Client: The target is the CRISPR-associated endoribonuclease Cas2 from Thermoprotei, possibly a single domain: MYLVIYDISDDPLRTKVAAFLKSKGLTRIQYSAFVGKLTSSQLRDVVAGVKLLTRGRDSERLNVQVFPITESQYEQRTVIGKTYGEEDVVVT

The starting binder is a nanobody, numbered sequentially rather than by an antibody scheme: QVQLQESGGGLVQAGGSLRLSCAASGSISNFPIMGWYRQAPGKQRELVAAIASDGFADYANSVKGRFTISRDNAANTVYLQMNSLKPEDTAVYYCNVEIFINLPISYYYWGQGTQVTVSS

Backbone model:
Amino acid sequence: MYLVIYDISDDPLRTKVAAFLKSKGLTRIQYSAFVGKLTSSQLRDVVAGVKLLTRGRDSERLNVQVFPITESQYEQRTVIGKTYGEEDVVVT
Amino acid sequence: QVQLQESGGGLVQAGGSLRLSCAASGSISNFPIMGWYRQAPGKQRELVAAIASDGFADYANSVKGRFTISRDNAANTVYLQMNSLKPEDTAVYYCNVEIFINLPISYYYWGQGTQVTVSS
Repeated sequence: MYLVIYDISDDPLRTKVAAFLKSKGLTRIQYSAFVGKLTSSQLRDVVAGVKLLTRGRDSERLNVQVFPITESQYEQRTVIGKTYGEEDVVVT
Repeated sequence: QVQLQESGGGLVQAGGSLRLSCAASGSISNFPIMGWYRQAPGKQRELVAAIASDGFADYANSVKGRFTISRDNAANTVYLQMNSLKPEDTAVYYCNVEIFINLPISYYYWGQGTQVTVSS
């Protein structure tokens, strides 16, 4: 599975990126963090969409990172605070 | 190597329509992203629209609702349908393709450009 995190200063772009990641079947776990299982083809589609949305944004604070993680590593995470989706979530 | 062949530019009156085409050929046949940029005299080149191989597309705010990007993956061809054209759409339009070598490494290829002129 994959963890996608981002730091995007432009509010409209940040909203587009979140909507895009959700449309690719990823689950939001924080305001700027998504997780999910992706095949190699689906990962390429995610990367392509993020690159497409972020073209020409060189003068802005913009960073998107994609990490391969195991399902076991994710399930073993420590959560402090409320879970995102019902309430705000803070990840340790 | 990638070669890009653009077509469909020309002169049109305001309110008119044009359809641009760009066919990609050569030793590479998979293009994660294809798109259109434009450059008016004395201005910076700007993104018009781009489309991923799965059909996900995005547009510059100035063309939303008037322009539609599409692609034929089997033909490695990208299209730009331009409706309700305005004089401010006058520019050289460039086809662009991106290939992934290794994520995050990619290469870009550009067409020669096709002139679009919108008269009032």

How does it sit?

Consultant: All structures and outcomes here are computed, and none has been checked by experiment. The nanobody covers a mostly helical surface mixing hydrophobic and basic residues. Its Ile33, Phe56, Phe100 and Leu103 supply packing, while its Asp54, Asp58 and Glu98 pair with positive charges on the target.

Client: What does Asn96Asp do in the binder's CDR3?

Consultant: Asn96 hydrogen-bonds to target Arg55. Predicted affinity increases, making this variant the current lead. Asp96 forms a salt bridge with Arg55, which probably outweighs the loss of binder Tyr37's hydrogen bond to that arginine.

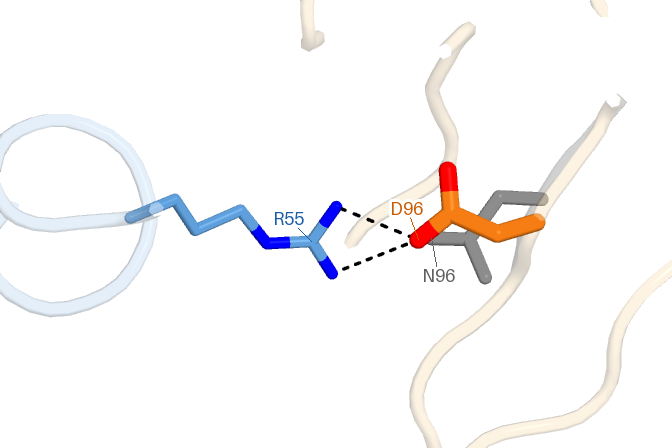
Asn96Asp beside target Arg55, with the old side chain gray, the new one orange and the target blue. These views use one predicted model apiece and draw its polar contacts as dashes; some don't hold up in repeat predictions, and the text doesn't count them.

Client: And Asp54Asn/Phe56Tyr in CDR2?

Consultant: Asp54 pairs with target Lys24 and rests against Asp45, while Phe56 covers target Phe20, Gly49, Leu52 and Leu53. The modelled interaction gets weaker. Tyr56 keeps those contacts but Asn54 loses the salt bridge, so the missing charge may be responsible, though the added hydroxyl could contribute.

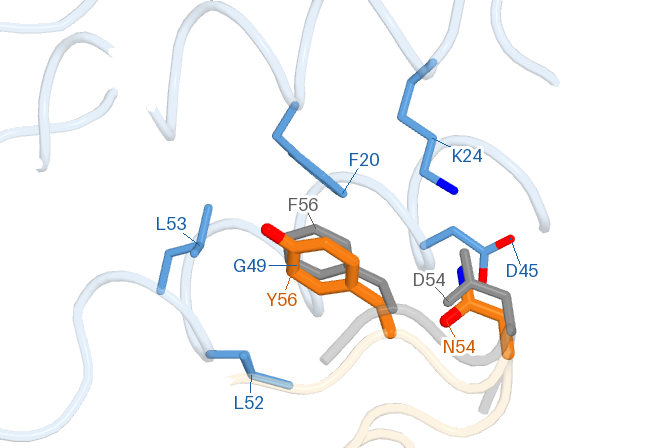
Asp54Asn/Phe56Tyr among target Phe20, Lys24, Asp45, Leu52 and Leu53.

Client: What about Ile51Pro/Ser106Thr?

Consultant: Ile51 in CDR2 and Ser106 in CDR3 only graze target Leu52 and Lys51, respectively. Predicted affinity decreases sharply, and the binder cannot be placed reliably. Contacts do not explain this, but proline may distort the backbone supporting CDR2.

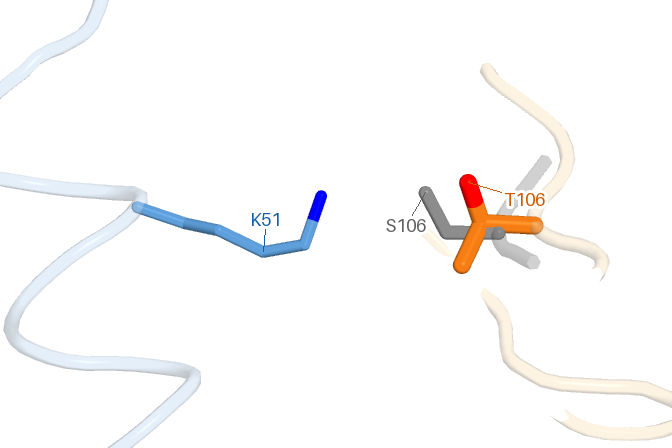
Ser106Thr near target Lys51, superimposed on the earlier design's pose.

Client: How does Ala52Thr/Tyr108Glu fare?

Consultant: Ala52 in CDR2 hardly reaches target Leu52, and Tyr108 in CDR3 skims target Lys51 and Arg55. The variant is superior by the score and becomes the current lead. Thr52 rests against target Ala48, and Glu108 adds a salt bridge to Arg55. Either the packing or the charge pairing could account for the gain.

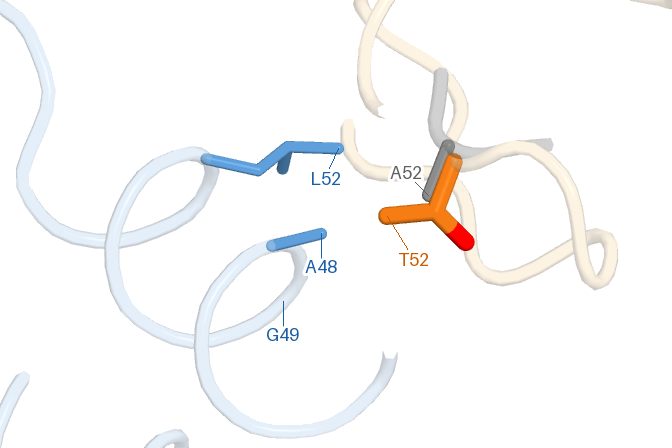
Ala52Thr beside target Ala48, Gly49 and Leu52.

Client: What happens with Ile28Ser/Ala57Ser?

Consultant: Neither Ile28 in CDR1 nor Ala57 in CDR2 contacts the target consistently. Predicted affinity is essentially unchanged, so the current lead stays. Ser28 makes no lasting contact and Ser57 just brushes target Leu52, suggesting both are peripheral.

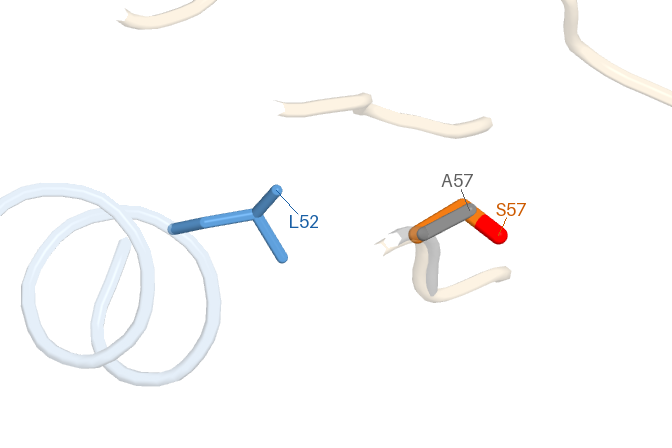
Ala57Ser near target Leu52.

Client: And Glu98Asp/Phe100Val/Ser106Val, all in CDR3?

Consultant: In the current lead, Glu98 bridges target Lys51 and Arg55, Phe100 lies across target Arg44, Val47, Ala48 and Lys51, and Ser106 hydrogen-bonds to that lysine. Predicted affinity decreases. Asp98 pairs only with Arg55, Val100 loses steady contact, and Val106 merely leans on Lys51. The shorter side chains at 98 and 100 probably lack reach.

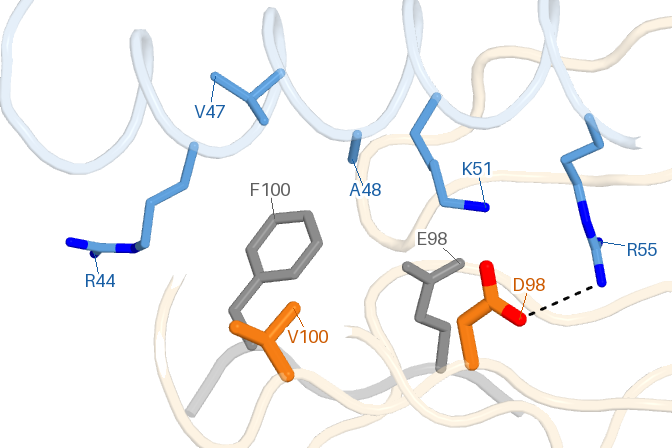
Glu98Asp/Phe100Val with target Arg44, Val47, Ala48, Lys51 and Arg55.

Client: How does Ala57Ser compare on its own?

Consultant: Ala57 has no stable target contact. The modelled interaction stays about the same, and the current lead is unchanged. Ser57's faint touch on target Leu52 apparently adds little.

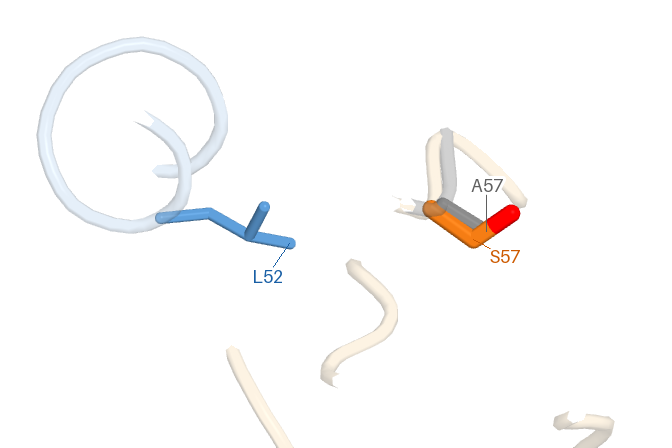
Ala57Ser beside target Leu52.

Client: What does Ile33Trp/Glu98Gln do?

Consultant: Ile33 in CDR1 sits against target Ala48, Lys51 and Leu52, and Glu98 pairs with target Lys51 and Arg55. This variant is inferior by the score. Trp33 loses Ala48, and salt bridges disappear at binder positions 58, 96 and 98, although binder Ser53 gains hydrogen bonding to target Asp45. Added bulk may shift the interface, compounding the lost charge, but the two effects cannot be separated here.

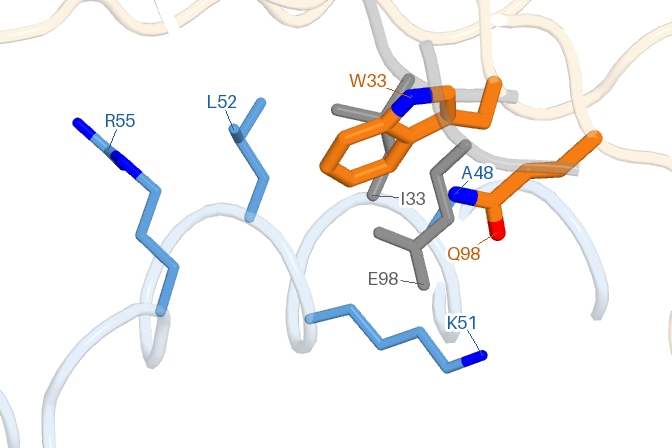
Ile33Trp/Glu98Gln with target Ala48, Lys51, Leu52 and Arg55.

Client: What about Asn30Asp in CDR1?

Consultant: Asn30 lightly touches target Arg44. Predicted affinity holds level, and the current lead stands. Asp30 does form a salt bridge with Arg44, but the cost of shedding water may offset the attraction.

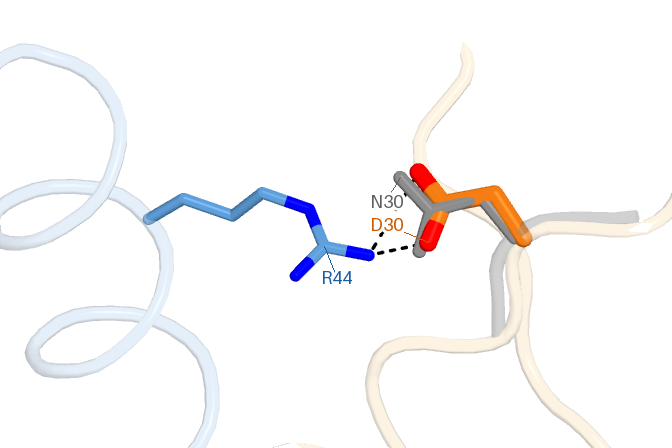
Asn30Asp beside target Arg44.

Client: And Asp58Lys/Phe100Leu/Leu103Lys?

Consultant: Asp58 in CDR2 pairs with target Lys16 and touches Leu53, while Phe100 and Leu103 both cover target Arg44 and Val47. The modelled interaction gets much weaker. Lys58 trades its partners for target Leu52, Leu100 loses Arg44, and Lys103 makes no steady contact. Added positive charges probably suit this basic surface poorly.

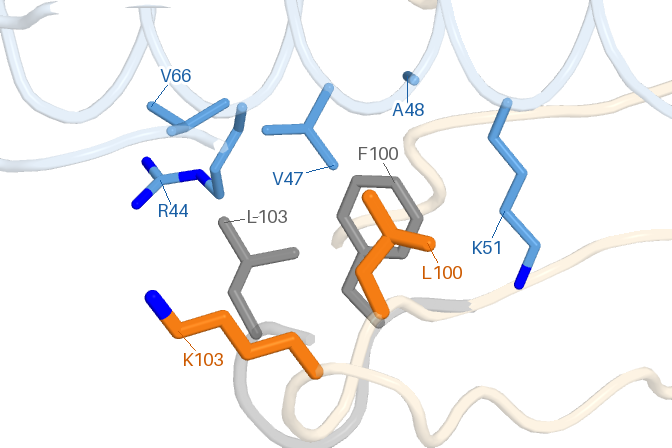
Phe100Leu/Leu103Lys with target Arg44, Val47, Ala48 and Lys51.

Client: How does Glu98Gln/Leu103Tyr compare?

Consultant: Glu98 links target Lys51 and Arg55, and Leu103 lies on target Arg44 and Val47. The variant is far inferior by the score. Tyr103 keeps those contacts and adds target Leu43, whereas Gln98 forms no salt bridge. That points to the lost charge, without clearing the tyrosine.

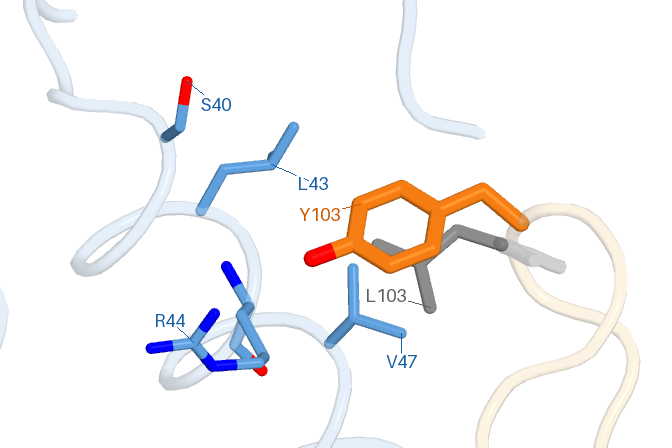
Leu103Tyr among target Ser40, Leu43, Arg44 and Val47.

Client: What comes of Ile33Ala/Phe56Glu?

Consultant: Ile33 and Phe56 both pack around target Leu52, with Phe56 extending to target Phe20 and Leu53. Predicted affinity decreases greatly, and no dependable binding arrangement emerges. Trimming one hydrophobic side chain and charging the other plausibly dismantles the interface's core.

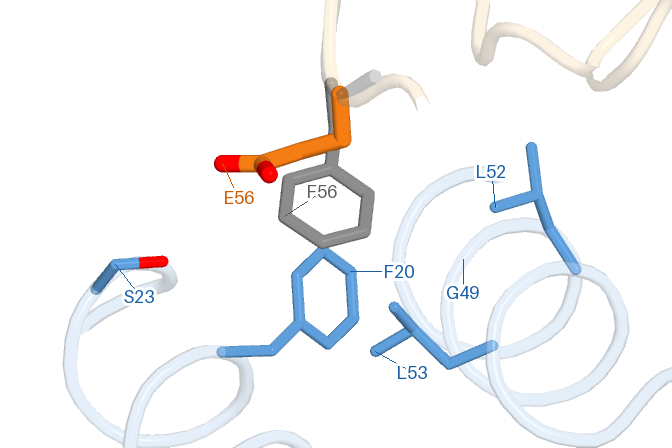
Phe56Glu with target Phe20, Gly49, Leu52 and Leu53.

Client: And Ser53Arg/Phe56Thr/Phe100Trp?

Consultant: Ser53 in CDR2 skims target Asp45, while the phenylalanines cover the target's patches around Phe20 and Val47. The modelled interaction becomes far weaker. Trp100 keeps the same partners and Arg53 grazes target Ser41, but Thr56 retains only Phe20. Lost packing at 56 is a likely cause, though not an isolated one.

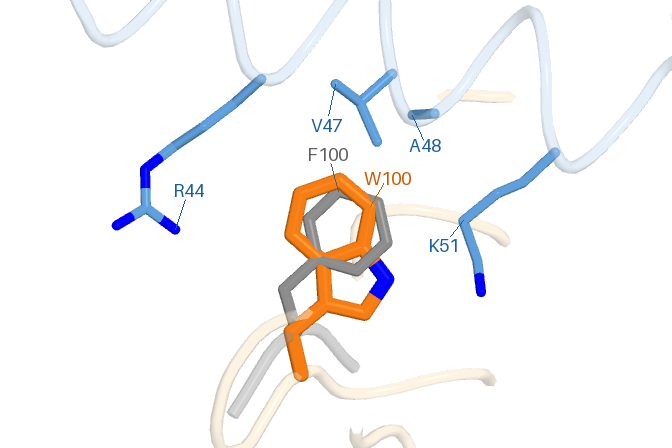
Phe100Trp against target Arg44, Val47, Ala48 and Lys51.

Client: What does Asp54Leu do?

Consultant: Asp54 pairs with target Lys24 but sits close to the like charge of target Asp45. There is a large decrease in predicted affinity. Leu54 still touches Asp45 but cannot engage Lys24, suggesting that the polar link is worth more than relief from repulsion.

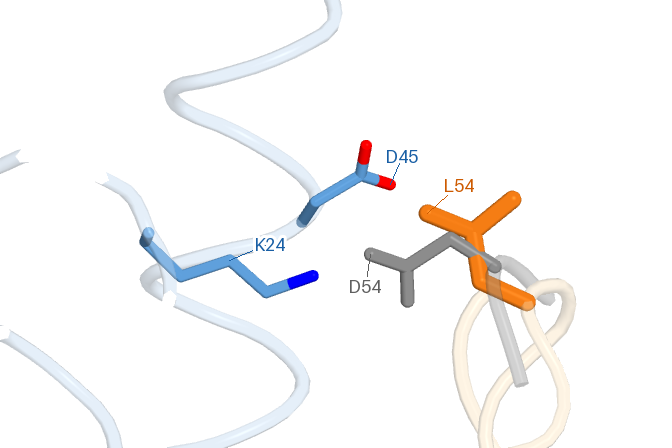
Asp54Leu beside target Lys24 and Asp45.

Client: And Ser53Thr/Asp54Ser/Pro104Gly?

Consultant: Besides Asp54's bridge to target Lys24, Ser53 and CDR3's Pro104 have only glancing contacts, with target Asp45 and Lys51. The variant is comparable by the score and is not adopted. Thr53 and Gly104 make no steady contact, but Ser54 hydrogen-bonds to Lys24 and Asp45, which may compensate for the salt bridge.

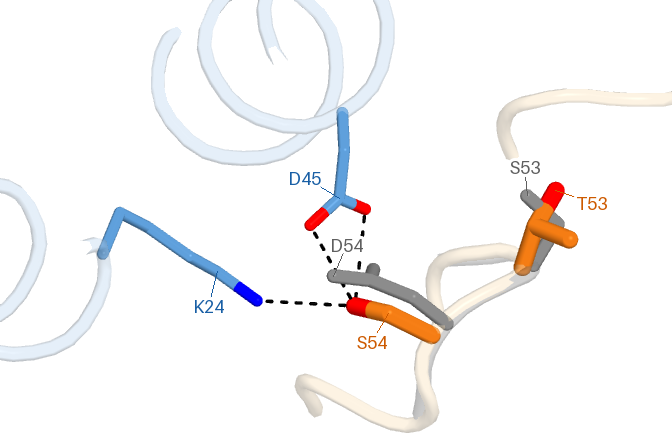
Ser53Thr/Asp54Ser near target Lys24 and Asp45.

Client: How about Ala50His/Asp58Arg in CDR2?

Consultant: Ala50 touches target Leu52, and Asp58 engages target Lys16 and Leu53. The modelled interaction weakens. His50 hydrogen-bonds to target Arg55, and Arg58 to the backbone of Leu52 and Arg55. Those bonds apparently fail to repay losing the Lys16 bridge and placing a positive charge near target Arg57.

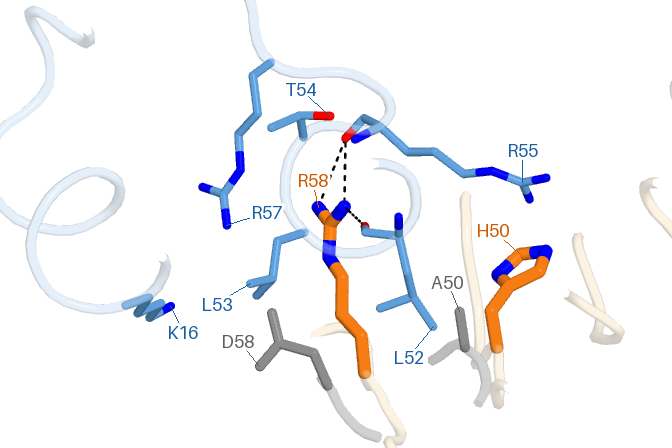
Ala50His/Asp58Arg with target Lys16, Leu52, Leu53, Arg55 and Arg57.

Client: What happens with Asp58Asn/Leu103Pro?

Consultant: Asp58 pairs with target Lys16, and Leu103 covers target Arg44 and Val47. Predicted affinity decreases. Asn58 rests on target Leu52 with no salt bridge, and Pro103 has no lasting contact. Either loss could matter.

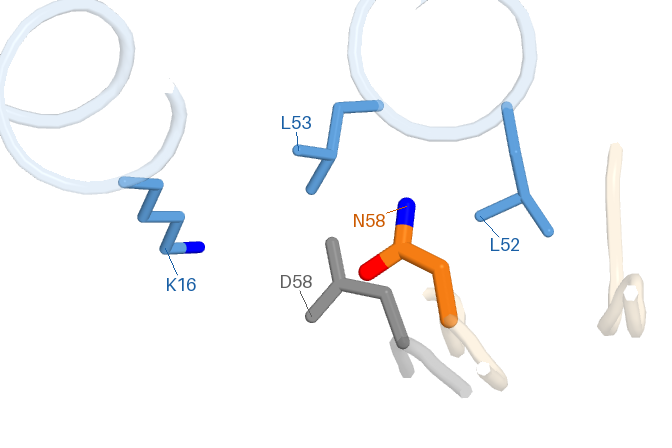
Asp58Asn near target Lys16, Leu52 and Leu53.

Client: And Asn30Asp/Ala57Ser/Pro104Ser?

Consultant: Asn30 and Pro104 brush target Arg44 and Lys51, respectively, and Ala57 has no steady partner. The modelled interaction gets stronger, making this the current lead. Asp30 forms a salt bridge with Arg44, Ser57 grazes target Leu52, and Ser104 lacks stable contact. Since the first two edits are each neutral alone, replacing the proline or combining the edits may be what helps; the contacts do not settle it.

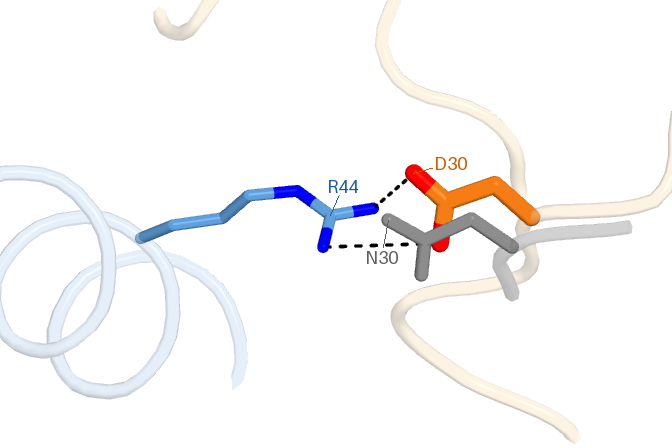
Asn30Asp next to target Arg44.

Client: What about Phe56Met?

Consultant: Phe56 spans target Phe20, Gly49, Leu52 and Leu53. By the score, the variant is inferior. Met56 loses Leu52, and binder Asp58 shifts its packing from Leu53 to Leu52. A flexible chain probably fills this patch less well than a broad ring.

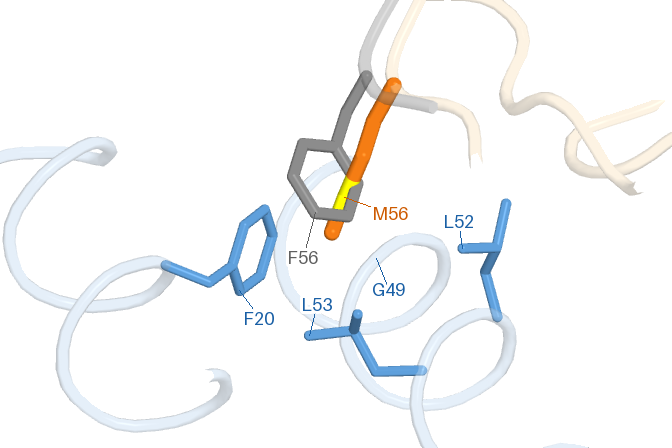
Phe56Met among target Phe20, Gly49, Leu52 and Leu53.

Client: Which design is best overall?

Consultant: It carries Asn30Asp/Ala52Thr/Ala57Ser/Asn96Asp/Pro104Ser/Tyr108Glu, is far superior to the start by the score, and has a confidently predicted interface: QVQLQESGGGLVQAGGSLRLSCAASGSISDFPIMGWYRQAPGKQRELVAAITSDGFSDYANSVKGRFTISRDNAANTVYLQMNSLKPEDTAVYYCDVEIFINLSISYEYWGQGTQVTVSS

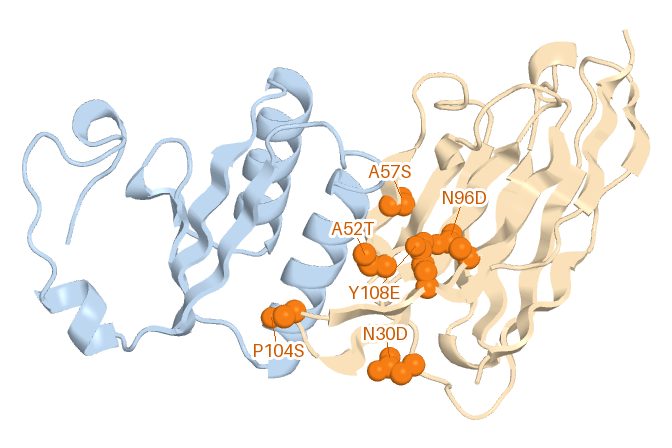
The final complex, with the target pale blue, the binder pale orange and side chains that differ from the start as orange spheres.

Client: So what does this target want from a binder?

Consultant: The predictions favor hydrophobic packing surrounded by acidic side chains. For packing, they favor phenylalanine at binder position 56 over the target's Phe20, Leu52 and Leu53, with binder Ile33, Phe100 and Leu103 along the target helix from Leu43 to Leu52, though evidence for those three comes from combined edits.

For charge, they favor binder Asp96, Glu98 and Glu108 around target Arg55, with Glu98 long enough to reach target Lys51 too, and binder Asp58 facing target Lys16. Position 54 suits a small polar group that engages target Lys24, either aspartate or apparently serine. Binder Asp30 pairs with target Arg44 but brings no clear gain alone.

The predictions argue against neutralizing 58 or 98, adding positive charges at the interface, shrinking the hydrophobic anchors, putting leucine at 54 and, more tentatively, placing proline at 51 or 103.